User: Which surface of the bacterial enamine deaminase RidA does this nanobody cover?

Target: MEIKEITPSEYKVPKRYWRGVVVGDLVLLSGTGGIDPETDTVLPTIEEQAEMVFQRIVRSLKVAGTSPEYVIRRTTYLVDPLKNIRVVGEIEKKYLPYPKASSTVGVTALARPGMLIEVDIMAIKPKTRKSTRGKARRGRRKQ

Starting nanobody: QVQLQESGGGLVQAGGSLRLSCAASGNDFSGYFMGWYRQAPGKEREFVAAIFSDKYISYADSVKGRFTISRDNAKNTVYLQMNSLKPEDTAVYYCASGARLYWGQGTQVTVSS

This is the structural model for those sequences.
């Protein structure tokens, strides 16, 4: 089964790791942190960090050929979880409102000073089946 | 249906000013990062400025001190005030939302020497 890198065109990707990978129908995103990728700066508040995290996740899912309803696992690493979990949950709901296997784990620190949140995502791609050709080549092909 | 529409571009002499606007419709973008990007002919699209709130505003080094980004959440609109314009600021300027999730169609800014 072929392993494919996910690289959004607007980001410079470090040689040490991939933004994410696609293996068959499985999509794995690297951890997404509360960092503005345009300036490589840690955002000042949990709200800004979480907004950036989930907006980048949705973008990466789209690049991978999938979308938020196909997220099957979400793991959130959170500094000060009792303080921050409520606002993160509200922001997450805006972007990933669908049922999924999930966990939230409190941590002492993340990789950058001031970083409060990092999120891992596992998703599946919708299947593109040849079965649509017989009848639904037209349904899909409706165009 | 999400749409971003830029306006306010045009032709201006070096040293002049322009104000760009980006009206968003089809969603409430008050909780989203909003930004401006630009693309000169034959070049890659580059970051200009971004705003989330009055507490987070960022600029590319090439425009710091000359450009000011702001937003009016009641109008769902983002602005870019461009002062002390230079010929190298000539580009199509694009509004974007959500870490480049949504894009406008662009507005041309041309700065003559």
């Amino acid at each position: 089964m072929e392993i494919k890198e996910i690289t959004p065109s607007e980001y410079k990707v470090p040689k040490r790791y991939w933004r994410g990978v696609v293996v068959g129908d499985l999509v794995l995103l690297s951890g997404t942190g509360g960092i503005d990728p345009e300036t490589d700066t840690v955002l000042p508040t949990i709200e800004e960090q979480a907004e950036m995290v989930f907006q980048r996740i949705v973008r990466s899912l789209k690049v991978a050929g999938t979308s938020p309803e196909y997220v099957i696992r979400r793991t959130t690493y959170l500094v000060d979880p009792l303080k921050n979990i409520r606002v993160v949950g509200e922001i997450e709901k805006k972007y990933l409102p669908y049922p999924k296997a999930s966990s939230t784990v409190g941590v002492t620190a993340l990789a950058r000073p001031g970083m409060l949140i990092e999120v891992d995502i596992m998703a599946i791609k919708p299947k593109t089946r040849k079965s649509t050709r017989g009848k639904a080549r037209r349904g899909r092909r409706k165009q | 249906q999400v749409q971003l529409q830029e306006s306010g571009g045009g032709l201006v002499q070096a040293g002049g000013s322009l104000r760009l606007s980006c009206a968003a419709s089809g969603n409430d973008f008050s909780g989203y990062f909003m930004g401006w990007y630009r693309q000169a002919p034959g070049k890659e699209r580059e970051f200009v400025a971004a705003i989330f709130s009055d507490k987070y505003i960022s600029y590319a080094d090439s425009v710091k001190g000359r450009f000011t980004i702001s937003r009016d959440n009641a109008k769902n609109t983002v602005y870019l005030q461009m002062n002390s314009l230079k010929p190298e600021d000539t580009a199509v300027y694009y509004c974007a939302s959500g870490a480049r999730l949504y894009w406008g169609q662009g507005t041309q800014v041309t700065v003559s020497s």

Reply: It covers a helical face of RidA, including E48, E51, M52, Q55 and R59, with K94 and Y95 nearby, and a loop carrying D36, E38 and L43. Numbering is sequential along each chain, including the nanobody. All structures here are modeled, and the effects on binding are estimates that no experiment has checked.

User: Each round is compared with the best design so far, the reference. What does A99H do?

Reply: A99H comes out ahead in the prediction and becomes the reference. In CDR3, alanine rests against target Q55 and R56. Histidine leaves Q55, keeps R56, reaches target Y11, P37, E38 and M52, and hydrogen-bonds to E38. The ring probably fills spare room while giving that acid a polar partner.

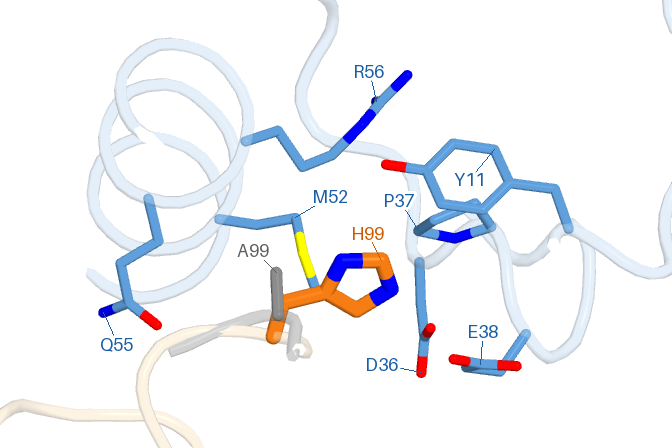
A99H, with the old side chain gray, the new one orange and target residues, including Y11, P37, E38 and M52, blue. Each close-up shows one of several predicted models, with close polar atoms joined by dashes; the text goes by what most predictions agree on, which may be fewer bonds.

User: And F52N, in CDR2?

Reply: F52N is predicted to bind far more weakly. Phenylalanine lies against target E48 and E51, whereas the variant has no reliable placement. Asparagine may be too short and polar to cover the carbon stems of those glutamates.

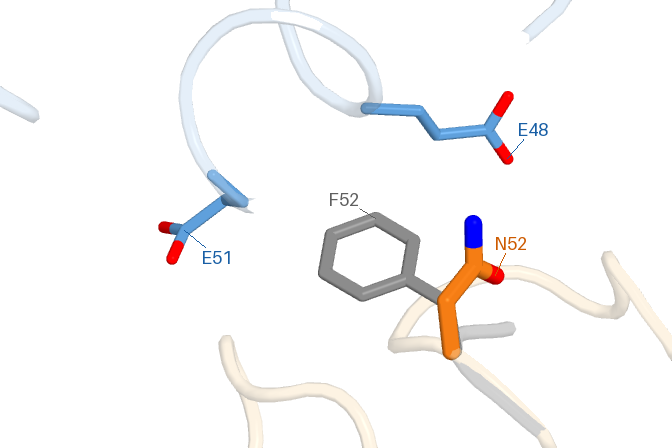
F52N overlaid on the earlier pose, beside target E48 and E51.

User: What about K55M?

Reply: K55M falls far behind in the prediction. This CDR2 lysine only grazes target E48, and the variant's position is uncertain. Losing a positive charge near an acid might matter, but so faint a contact does not explain the drop.

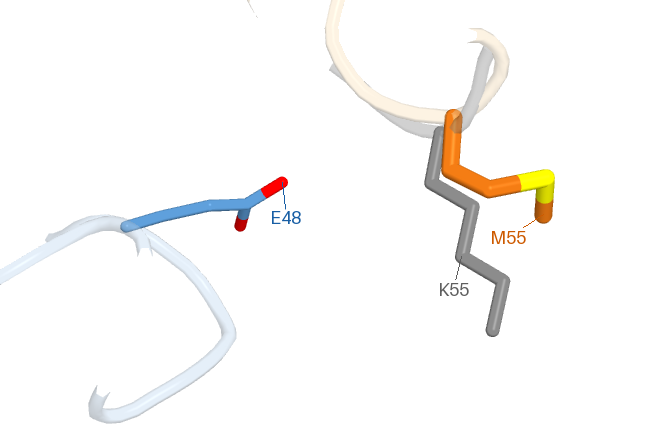
K55M superimposed on the earlier pose, near target E48.

User: How does G31L fare?

Reply: G31L is a much poorer predicted binder. The CDR1 glycine skims target E51, Q55, K94 and Y95, and no dependable complex emerges with leucine. There may be no room for a bulky side chain.

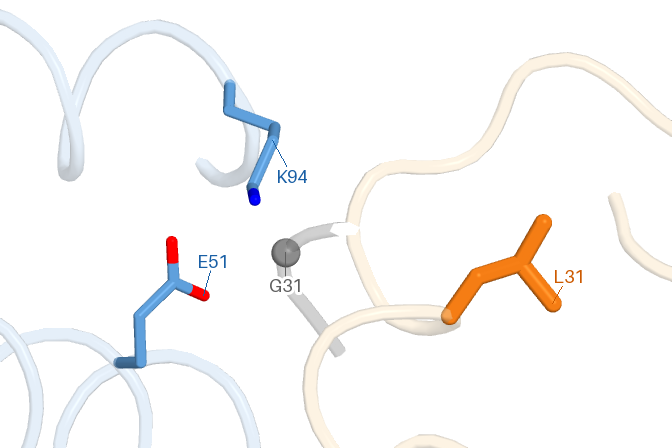
G31L placed on the earlier pose, with target E51 and K94.

User: What happens with R100Q?

Reply: Predicted affinity is far lower with R100Q. The CDR3 arginine forms a salt bridge with target E38 and hydrogen-bonds to the backbone of target E10, while its own backbone bonds to target R59. The variant cannot be placed reliably, perhaps because neutral glutamine loses the charge pairing.

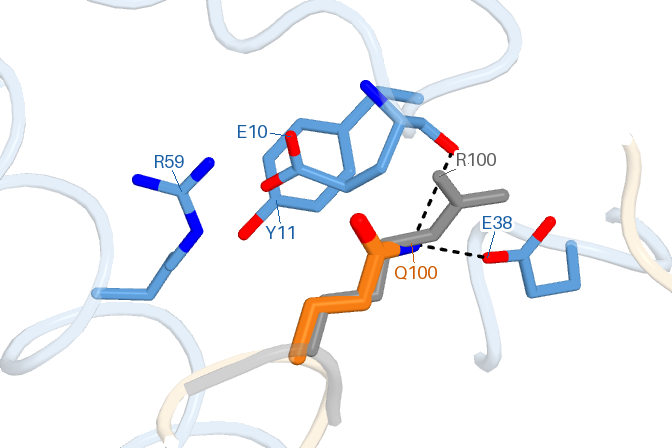
R100Q with target E10, Y11, E38 and R59.

User: And F33Y, in CDR1?

Reply: F33Y is predicted to bind more tightly and joins A99H in the reference. Phenylalanine contacts target L43, E48, E51 and M52. Tyrosine keeps M52 and the backbone hydrogen bond to target Q55, and adds a hydrogen bond to target D36. Its hydroxyl plausibly ties the ring to the acidic loop. Meanwhile, binder F52 picks up target L43 and M52, and binder Y56 meets target P44.

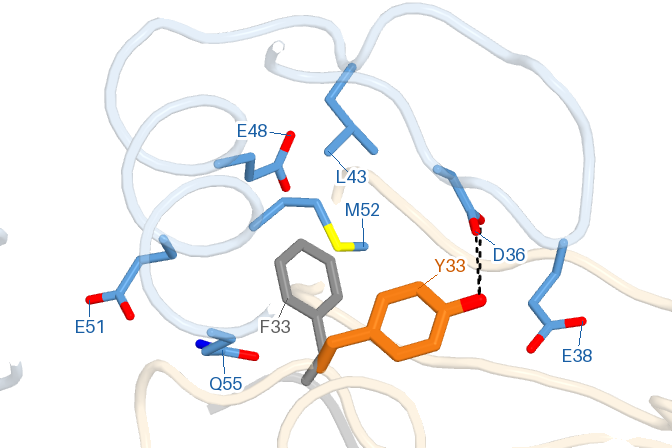
F33Y among target residues including D36, L43, M52 and Q55.

User: What does R100L do?

Reply: R100L comes out behind in the prediction. Leucine still touches target E10, but the salt bridge to E38 and the backbone bond to R59 disappear. Nonpolar contact apparently cannot replace them.

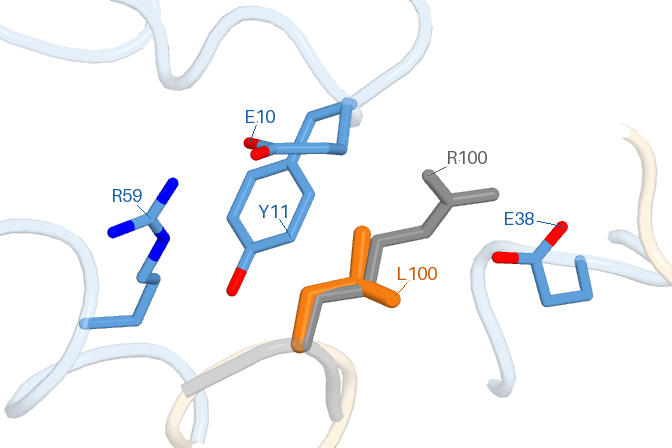
R100L beside target E10, Y11, E38 and R59.

User: How about Y32P?

Reply: Y32P is predicted to be very harmful. The CDR1 tyrosine leans on target Q55 and Y95, while proline meets E51 instead. Binder G31 and Y33 lose their backbone bonds to target Q55, and binder S53 loses its bond to target E48. Proline's rigid ring may distort the loop, and new contacts from binder H99 and L101 to Q55 do not appear to compensate.

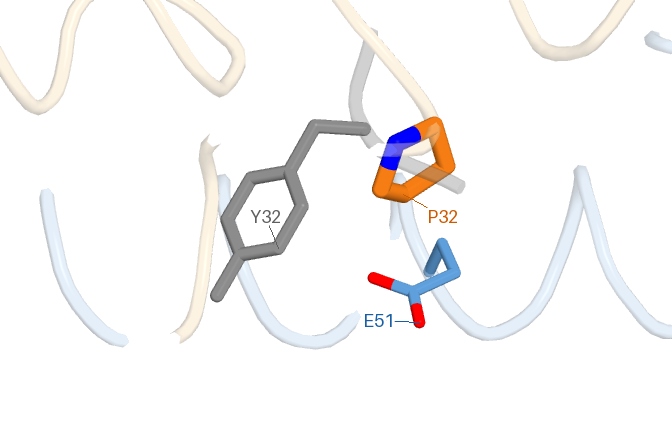
Y32P near target E51, with the old binder overlaid on the new pose.

User: And G98N?

Reply: G98N is predicted to be harmless, with about the same result, so the reference keeps glycine. At this CDR3 position, a glancing contact with target Q55 becomes a fuller one, without evident benefit.

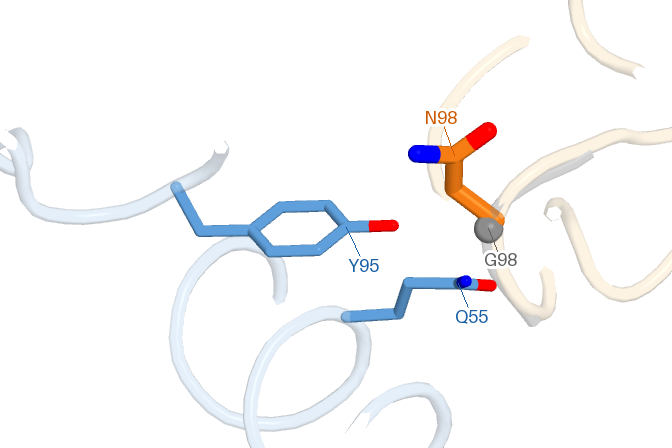
G98N with target Q55 and Y95.

User: What about R100I?

Reply: R100I makes a far poorer predicted binder. Arginine engages target E10, E38 and R59, but the isoleucine variant finds no trustworthy placement. Like glutamine and leucine, it lacks arginine's charge and reach, a likely shared cause. The contacts do not explain why leucine suffers less.

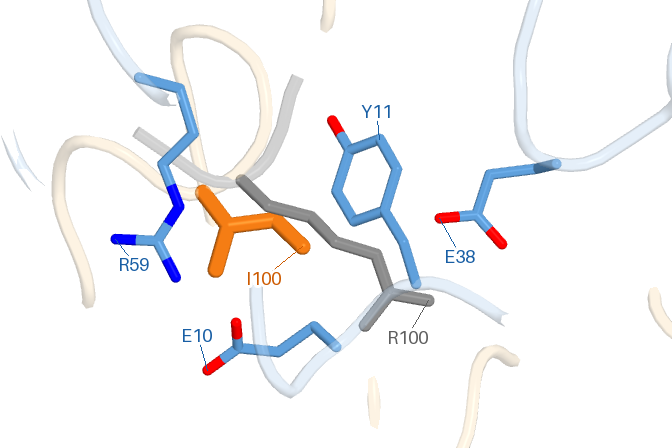
R100I near target E10, Y11, E38 and R59.

User: How does G31L do now that the reference carries F33Y?

Reply: G31L again lands far behind in the prediction. Glycine's backbone now hydrogen-bonds to target Q55, whereas leucine holds no lasting contact. Binder Y33 also loses its Q55 bond, and binder F52 leaves target L43. Binder F29 gains target V58 and Y95, suggesting that the added bulk shifts CDR1.

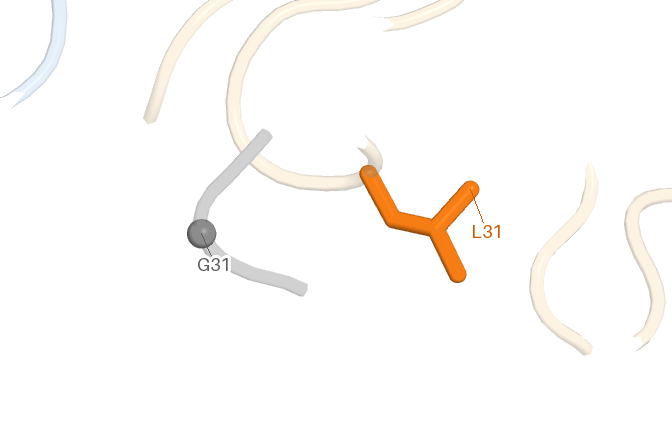
G31L, with the old binder overlaid on the new pose and no target residue close enough to draw.

User: And F52M?

Reply: Predicted affinity is higher with F52M, and the swap enters the reference. Like the ring it replaces, methionine contacts target L43, E48, E51 and M52. Binder S30 also gains a backbone hydrogen bond to target K94. A flexible, nonpolar chain may fit more comfortably, though the unchanged partners leave the reason open.

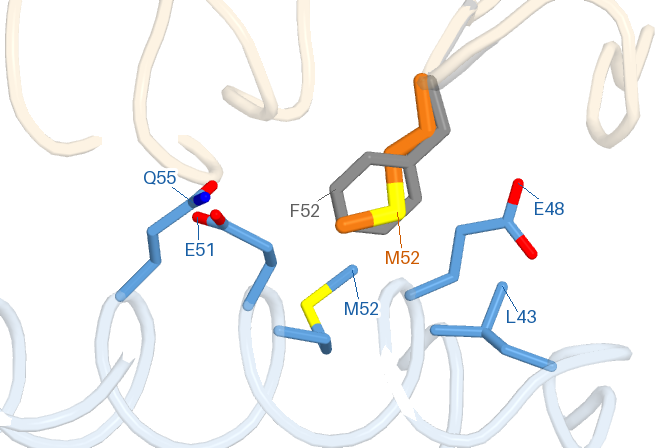
F52M among target L43, E48, E51, M52 and Q55.

User: What does Y33N do?

Reply: With Y33N, binding is predicted to be much weaker. Tyrosine hydrogen-bonds to target D36 and lies against E38 and M52, while the variant's binding arrangement is unresolved. Asparagine is probably too short to span loop and helix.

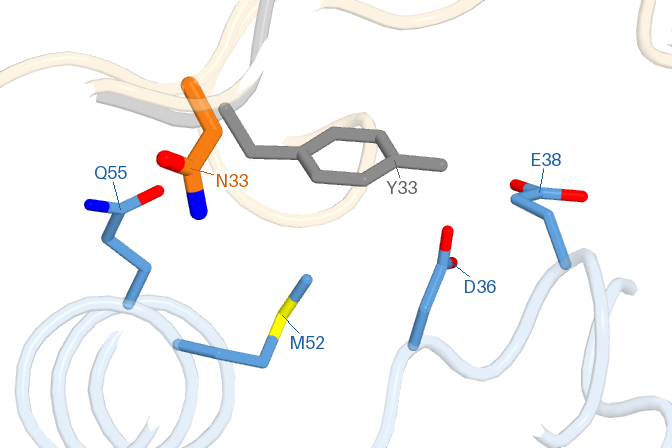
Y33N overlaid on the earlier pose, with target D36, E38, M52 and Q55.

User: How does Y56L fare?

Reply: Y56L is predicted to be strongly harmful. This CDR2 tyrosine hydrogen-bonds to target D36 and T39 and covers L43 and P44. Leucine keeps the latter pair and adds target E48, and binder Y32 gains target K94, but both hydrogen bonds vanish. That suggests the hydroxyl matters, although the ring is lost too.

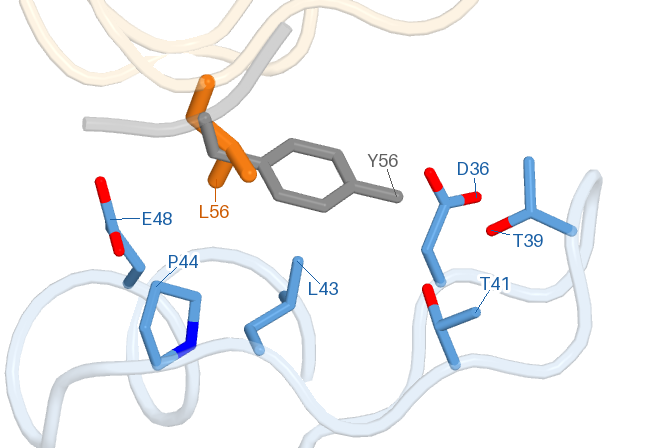
Y56L with target residues including D36, T39, L43 and P44.

User: And Y33Q?

Reply: Y33Q comes out far behind in the prediction. Glutamine retains target M52 and the backbone bond to Q55 but loses D36 and E38. A new bond from binder Y56 to target T41 does not rescue it. Polarity without the ring seems insufficient.

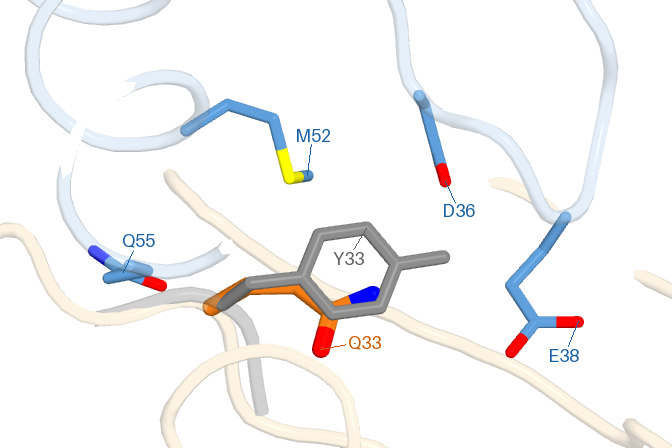
Y33Q beside target D36, E38, M52 and Q55.

User: Which design is best overall, and what does this target want?

Reply: A99H/F33Y/F52M leads and is a far better predicted binder than the start, with a confidently modeled interface.

Final nanobody: QVQLQESGGGLVQAGGSLRLSCAASGNDFSGYYMGWYRQAPGKEREFVAAIMSDKYISYADSVKGRFTISRDNAKNTVYLQMNSLKPEDTAVYYCASGHRLYWGQGTQVTVSS

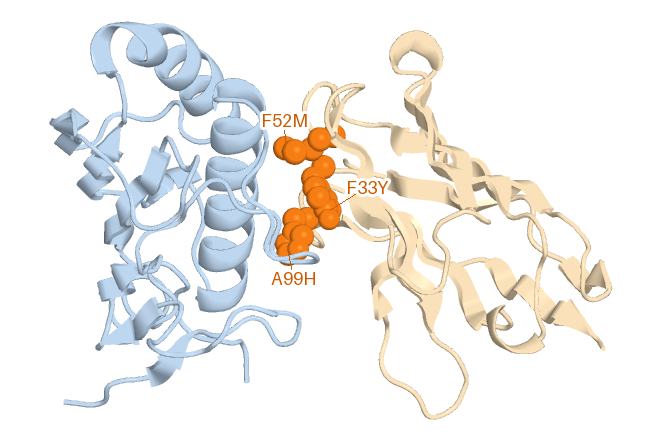
The final complex, with the target pale blue, the binder pale orange and the A99H/F33Y/F52M side chains as orange spheres.

The predictions favor surrounding RidA's acidic loop with hydrogen-bond donors that have reach. Binder Y33 and Y56 serve target D36, while binder H99, positively charged R100 and framework Y37 serve target E38. Against the helix, they favor a sizable nonpolar side chain at binder position 52, preferably methionine, and a CDR1 that keeps G31 and Y32 and its backbone bonds to target Q55.

They disfavor neutral replacements for binder R100 or K55, small polar side chains at positions 33 or 52, leucine at 31 or 56, and proline at 32.